Researcher: This site on thioredoxin poses a mixed chemical problem: a binder must cover helices rich in alanine and leucine while accommodating loops that carry acidic side chains and a tryptophan. My starting point is an antibody Fv.

Target: MATLEITTENLQDTIEKNDIVFLDFWADWCPPCRAFGPVFEAASREHPEMVFGKVDTESQPALAAAFKITSIPTLVAFRGGKQVFAQPGALNAQGLGRVIAEVAQ

Starting binder: VH: EVQLVESGGGLVQPGGSLKLSCAASGFTFSRYAVHWVRQASGKGLEWVGRIDNKYKGGATAYAASMRGRLTISRDDSKNTAFLQMNSLKSDDTAMYYCVINKKVAFDQWGQGTLVTVSS VL: DIVMTQSPLSLSVTPGEPASISCRSSQSLLLVLGFSLLEWYLQKPGQSPQPLIYLQSNRFSGVPDRFSGSGSGTDFTLKIIRVEAEDAGTYYCMQSLQQPATFGQGTRLEIK

Backbone model:
Amino acid sequence: MATLEITTENLQDTIEKNDIVFLDFWADWCPPCRAFGPVFEAASREHPEMVFGKVDTESQPALAAAFKITSIPTLVAFRGGKQVFAQPGALNAQGLGRVIAEVAQ
Amino acid sequence: EVQLVESGGGLVQPGGSLKLSCAASGFTFSRYAVHWVRQASGKGLEWVGRIDNKYKGGATAYAASMRGRLTISRDDSKNTAFLQMNSLKSDDTAMYYCVINKKVAFDQWGQGTLVTVSS
Amino acid sequence: DIVMTQSPLSLSVTPGEPASISCRSSQSLLLVLGFSLLEWYLQKPGQSPQPLIYLQSNRFSGVPDRFSGSGSGTDFTLKIIRVEAEDAGTYYCMQSLQQPATFGQGTRLEIK
């Protein structure tokens, strides 16, 4: 499935109704975010059983504050409704694949 | 220093028009949405609308009570946002603030510019 | 629209005494991770509003620790443990969980 836009209105349902959810905190003005975006989107198509959500920190400052996001991009993962991963920095496809495998085990 | 300075307020007759400006400095203006909030004399605060940053194509949103009478725009090359008000009514008399949400809350407010709609 | 209701709308407090302001929302403001998206602002006489509290209980930078926010869901409280003369003004709660953002009616705090 393609990536999902995450807002204050749908985040709670998303993490409650899906076993594994990844969140990419990003902004348009952020060059590393633009480099990571295609990697994240490709992973979403490879893992249709998981949710890949994008959180635009410019339109969702409350979510950025709640997750204490201090740099972007930041990748966050939920499993079973609980946060199990958070790491700042862009990943390449191999690095993201390792994180996905770890969260899924 | 982050600054927001509103200007363009004044006295206008009912049915008239007025264009407010919000000049910004001290930060990268093009990254942020700009909100307008108003306050009638001796009354509470009311959100009137916003314009998103250029990366979202400058999409706008307006309070339902204001739809059709306001247009918010921005010129990022001049670090300025605008509020065009048309068909003004006496109950539009208020202090108008431009506001930015950089991190949390509405954390940067201008000093306001007064609009008075009176015969 | 989410309606925000404050009480009292006015109170008068002797310096050094506590003050408490209530805010109720017509819908839950609960966000993820146990936070509620409720903010408090102070507008001192003749000034623009300034932020005090975000995410229900976090003080904005530079806000004295005599201010505290509490509550969850639909019921919220701002407390000042020892009111000072500089605390005079009108206090507003606000939600931005759902567009349009909406404010409470304001609570005017006077110092005796």

Modeller: Whether binding rises or falls here is a computed prediction, as is every structure, with no measurement to confirm it. H: and L: mark the binder's heavy and light chains, target residues have no prefix, and numbering is sequential along each chain.

Researcher: The first design combines H:N53S and L:F35L. H:N53 in CDR-H2 only grazes E58, while L:F35 in CDR-L1 rests on A66. What would you expect the pair to do to binding?

Modeller: Probably strengthen it, so this design becomes the baseline. H:S53 makes no steady contact, and L:L35 still covers A66. Nearby, H:K56 gains a salt bridge to E5 and H:Y55 leaves W29. Smaller side chains may fit more easily, but neither mutation can be credited alone.

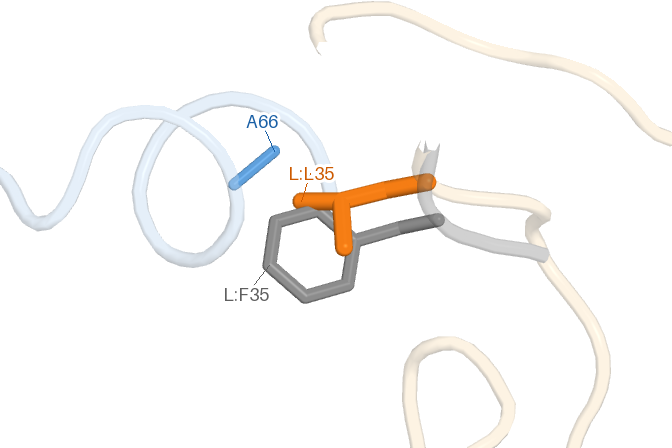
L:F35L beside A66, with the old side chain gray, the new one orange and target residues blue. Dashes in these pictures mark polar contacts in a single prediction; some don't hold up in repeat predictions, and the text doesn't count them.

Researcher: L:L97 in CDR-L3 lies against T8 and makes a backbone hydrogen bond to it. Does the L:L97F variant lose affinity?

Modeller: No, predicted affinity is preserved, and the baseline stays. The ring keeps those contacts and reaches E9. Elsewhere, H:S53 gains hydrogen bonding to E58, but L:Q99 loses its backbone bond to E9 and L:L37 leaves T8, so gains and losses may cancel.

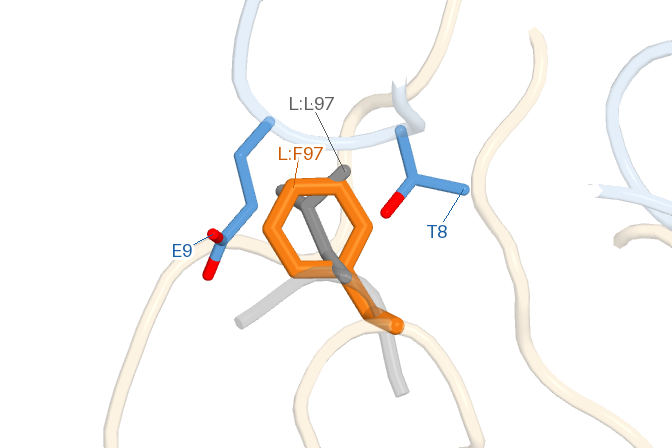
L:L97F with target residues T8 and E9.

Researcher: H:R31 in CDR-H1 leans on W29, and L:L37 in CDR-L1 touches T8 and A62. Does a design with H:R31V and L:L37I outperform the baseline?

Modeller: No, it is predicted to underperform, and both mutations are dropped. No reliable bound arrangement emerges, so contacts cannot explain the loss. Valine may be too short to reach W29, or isoleucine's branch may fit poorly.

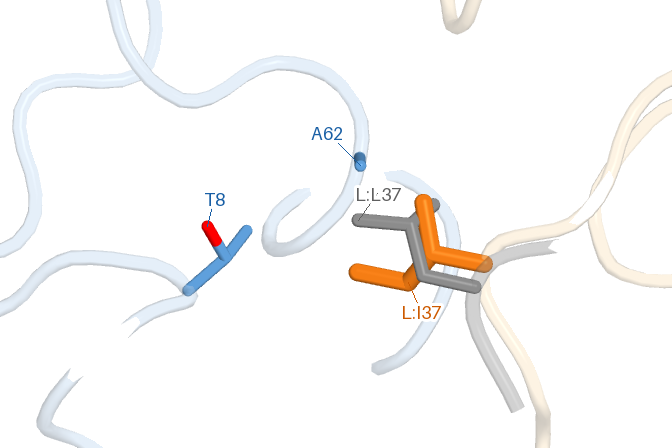
L:L37I with target residues T8 and A62.

Researcher: H:Y55 in CDR-H2 sits against D28 and hydrogen-bonds to it. Should I prioritize H:Y55W?

Modeller: There is no particular reason to, as predicted binding is unchanged. Tryptophan covers D28 and W29 but gives up the hydrogen bond, perhaps an even trade. Tyrosine stays.

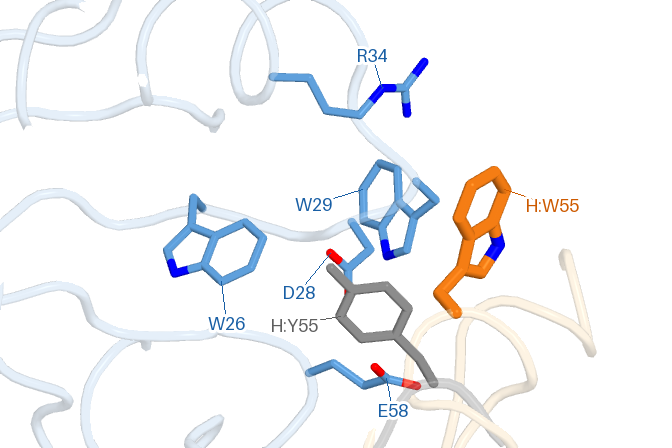
H:Y55W among target residues W26, D28, W29, R34 and E58.

Researcher: H:D52, also in CDR-H2, has no lasting contact with the target. If the binder carried H:D52M, would binding get stronger?

Modeller: Yes, it is predicted to get far stronger, making this the baseline. Methionine lies against E58, H:S53 hydrogen-bonds to that same glutamate, and H:Y55 returns to W29, although the E5 salt bridge and some light-chain contacts go. The likely reason is that removing a negative charge lets the loop settle against an acidic patch, while methionine covers the nonpolar stem of E58.

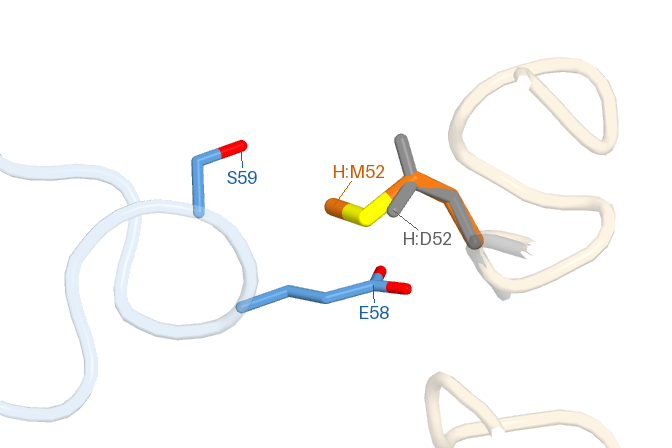
H:D52M near E58 and S59, with the old binder laid onto the new pose.

Researcher: L:L31 in CDR-L1 nestles among T8, A62 and L63. What do you expect L:L31N to do to binding, if anything?

Modeller: Probably weaken it greatly, so leucine stays. The variant has no dependable modelled pose. My inference is that an amide in this largely nonpolar spot sheds its water without finding hydrogen-bond partners to compensate.

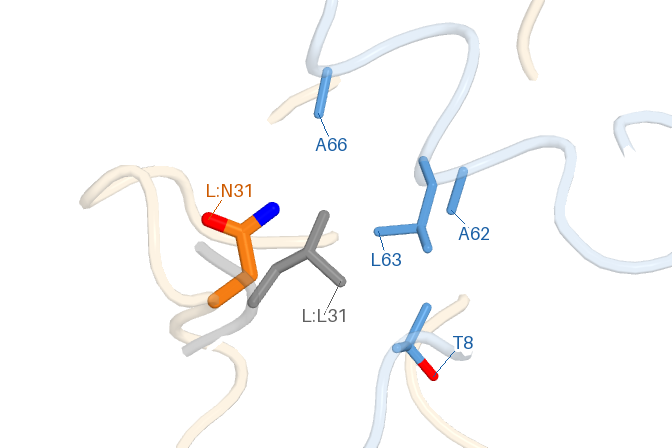
L:L31N among target residues T8, A62, L63 and A66.

Researcher: L:L55 in CDR-L2 covers A65 and A66. Does L:L55V cost affinity?

Modeller: No, computed affinity holds, and the baseline is unchanged. Valine reaches the same alanines, and L:N58 gains a hydrogen bond to K68. Either aliphatic side chain seems adequate for this helix face.

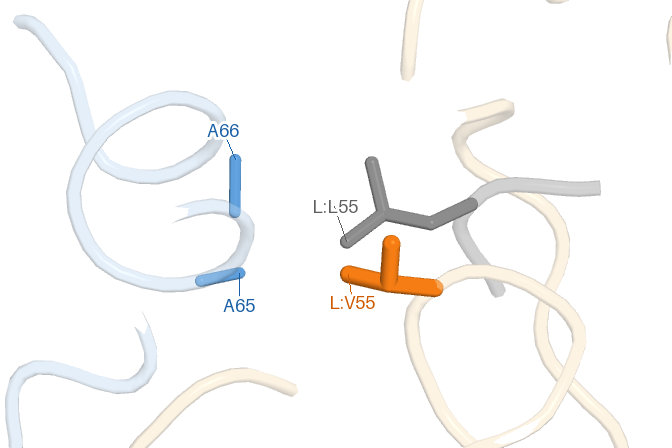
L:L55V beside target residues A65 and A66.

Researcher: In the present baseline, L:L97 touches T8 without the backbone hydrogen bond. Does L:L97F outperform this baseline?

Modeller: Yes, it is predicted to bind better, and it is carried forward. Phenylalanine spans T8 and E9, the backbone bond returns, and L:Q98 hydrogen-bonds to E9, though L:L31 leaves A62 and L:V32 leaves Q12. The mutation is neutral without H:D52M, so its value depends on context, perhaps because here it has a missing bond to restore.

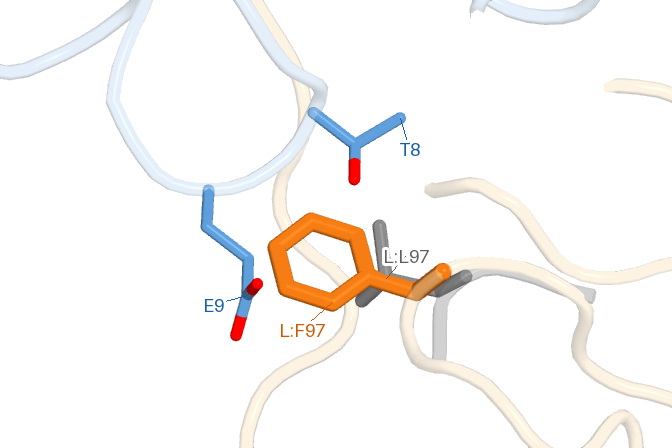
L:L97F beside target residues T8 and E9.

Researcher: H:R31 still rests on W29. Should H:R31Y be a priority when I choose binders to make?

Modeller: No, deprioritize it, because predicted binding falls. Tyrosine also meets W29, and H:M52 adds contact with S59, so the contacts do not explain the decline. Arginine, which stays, may suit the indole ring and the acidic surroundings through its positive charge.

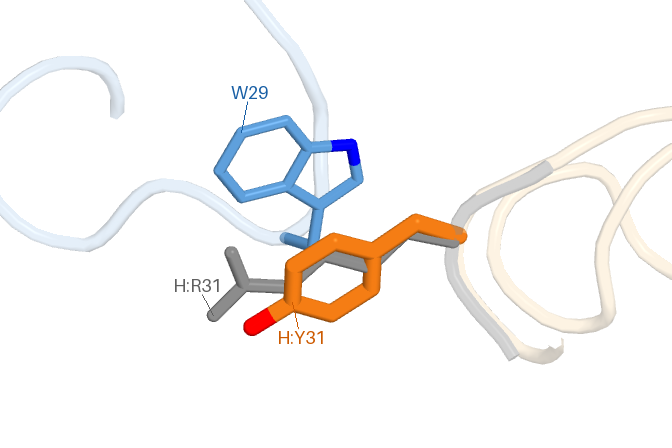
H:R31Y beside target residue W29.

Researcher: L:L35 sits on A66. Would the binder hold on more tightly with L:L35I?

Modeller: No, modelled binding stays about the same, and leucine is retained. Isoleucine has no steady target contact, while H:M52 picks up S59. Touching A66 from this position apparently contributes little.

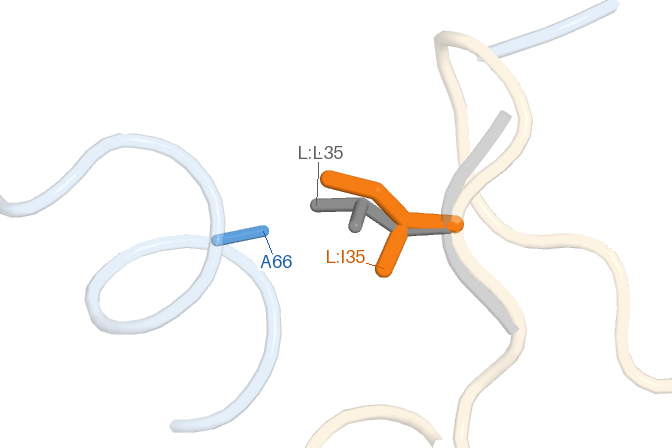
L:L35I near target residue A66.

Researcher: What would you expect from L:L35V, which shortens that same side chain on A66?

Modeller: Probably no change in binding, so the baseline stands. Valine also loses steady contact with the target, which supports the idea that this contact is dispensable.

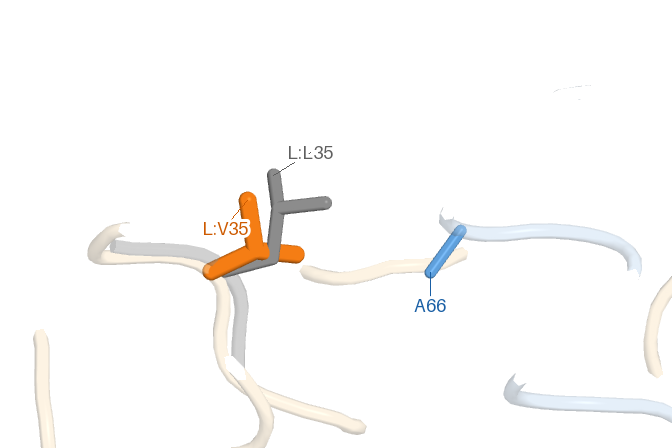
L:L35V near target residue A66.

Researcher: H:S53 hydrogen-bonds to E58, including through the backbone. Does the H:S53K variant lose affinity?

Modeller: Yes, a large loss is predicted, and serine stays. Lysine forms salt bridges with D56 and E58, but the hydrogen bonding goes and the loop's contacts rearrange. Despite some gains, H:M52 leaves E58, H:Y55 leaves W29, and H:K56 loses its bridge to D28. The long side chain probably disrupts a close fit worth more than the new charge pairing.

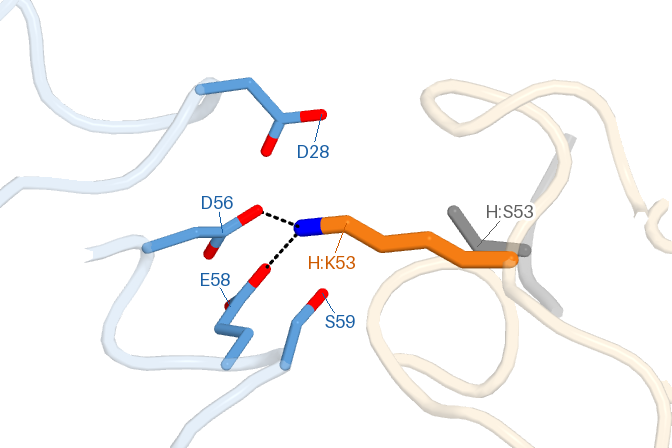
H:S53K near D28, D56, E58 and S59, with the old binder laid onto the new pose.

Researcher: H:A105 in CDR-H3 makes no consistent contact. Does H:A105P bind better than the baseline?

Modeller: Yes, it is predicted to outperform it and becomes the baseline. Proline rests against P61 and A62, while H:K56 loses contact with E58. The ring probably adds nonpolar surface against the helix and may also stiffen the loop.

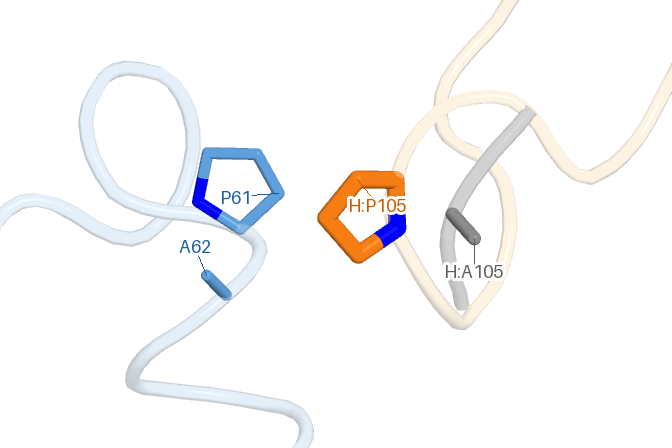
H:A105P beside target residues P61 and A62.

Researcher: L:V32 in CDR-L1 touches L11 and F67 on the target. Should I prioritize L:V32I?

Modeller: Not particularly, since computed binding is unchanged, and valine stays. Isoleucine meets the same residues while neighbouring L:L33 loses F78, so the extra bulk may simply redistribute the packing.

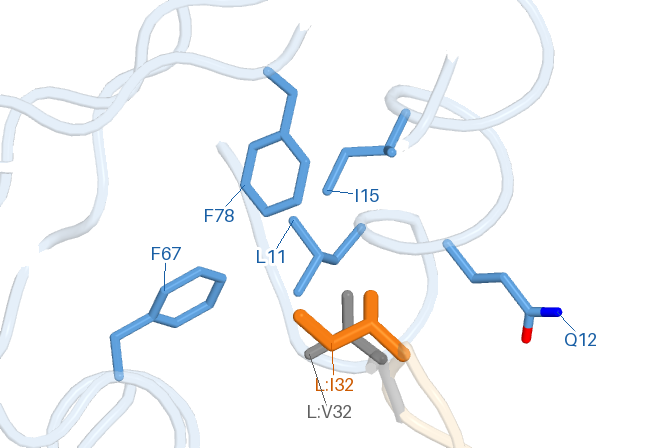
L:V32I among target residues L11, Q12, I15, F67 and F78.

Researcher: L:Q98 in CDR-L3 hydrogen-bonds to E9. If the binder carried L:Q98K, would binding strengthen?

Modeller: No, it is expected to stay about the same, so glutamine remains. Lysine lies against E9 without a hydrogen bond or salt bridge. General charge attraction may just offset the lost bond.

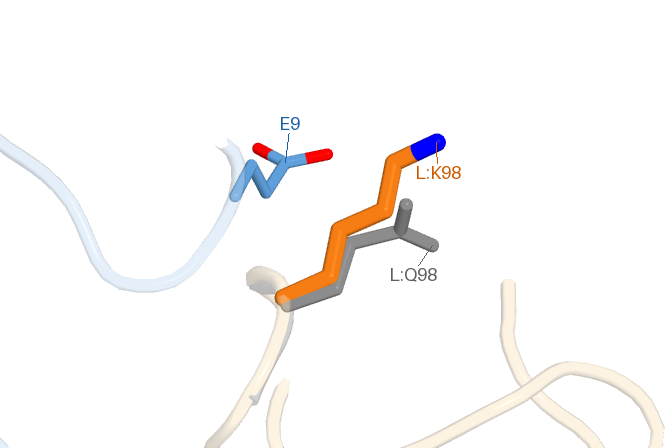
L:Q98K beside target residue E9.

Researcher: Which design comes out best overall?

Modeller: The one carrying H:D52M, H:N53S, H:A105P, L:F35L and L:L97F. It is predicted to bind far better than the starting antibody, with a confidently modelled interface.

Final binder: VH: EVQLVESGGGLVQPGGSLKLSCAASGFTFSRYAVHWVRQASGKGLEWVGRIMSKYKGGATAYAASMRGRLTISRDDSKNTAFLQMNSLKSDDTAMYYCVINKKVPFDQWGQGTLVTVSS VL: DIVMTQSPLSLSVTPGEPASISCRSSQSLLLVLGLSLLEWYLQKPGQSPQPLIYLQSNRFSGVPDRFSGSGSGTDFTLKIIRVEAEDAGTYYCMQSFQQPATFGQGTRLEIK

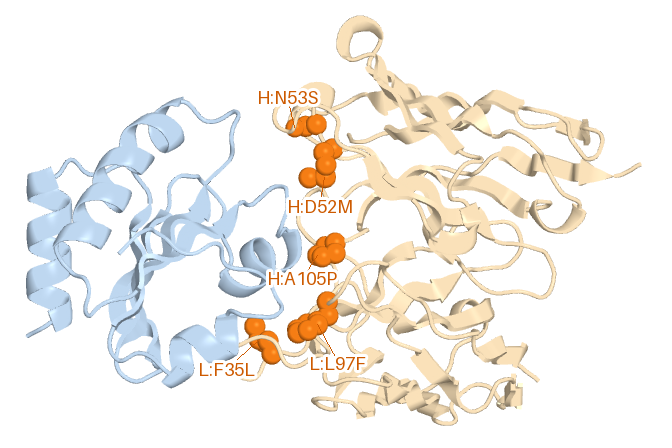
The final complex, with the target pale blue, the binder pale orange and side chains that differ from the start as orange spheres.

Researcher: What does this target want from a binder?

Modeller: At the acidic loops, the predictions favor uncharged methionine at H:52 and a small hydrogen-bonding serine at H:53, both against E58. Around them, H:K56 pairs with D28 and D56, an aromatic ring at H:55 covers D28 and W29, and arginine is preferred to tyrosine at H:31.

On the helices, they favor nonpolar side chains, especially leucine at L:31 against L63 and proline at H:105 against P61 and A62. With H:M52 present, phenylalanine at L:97 is preferred over T8 and E9. Positions L:32, L:35 and L:55 tolerate similar aliphatic residues, and L:98 accepts lysine, all without predicted gain.

The predictions argue against aspartate at H:52, a polar amide at L:31 and lysine at H:53. Even beside acidic residues, new salt bridges appear to be a poor trade when they displace a loop that already fits.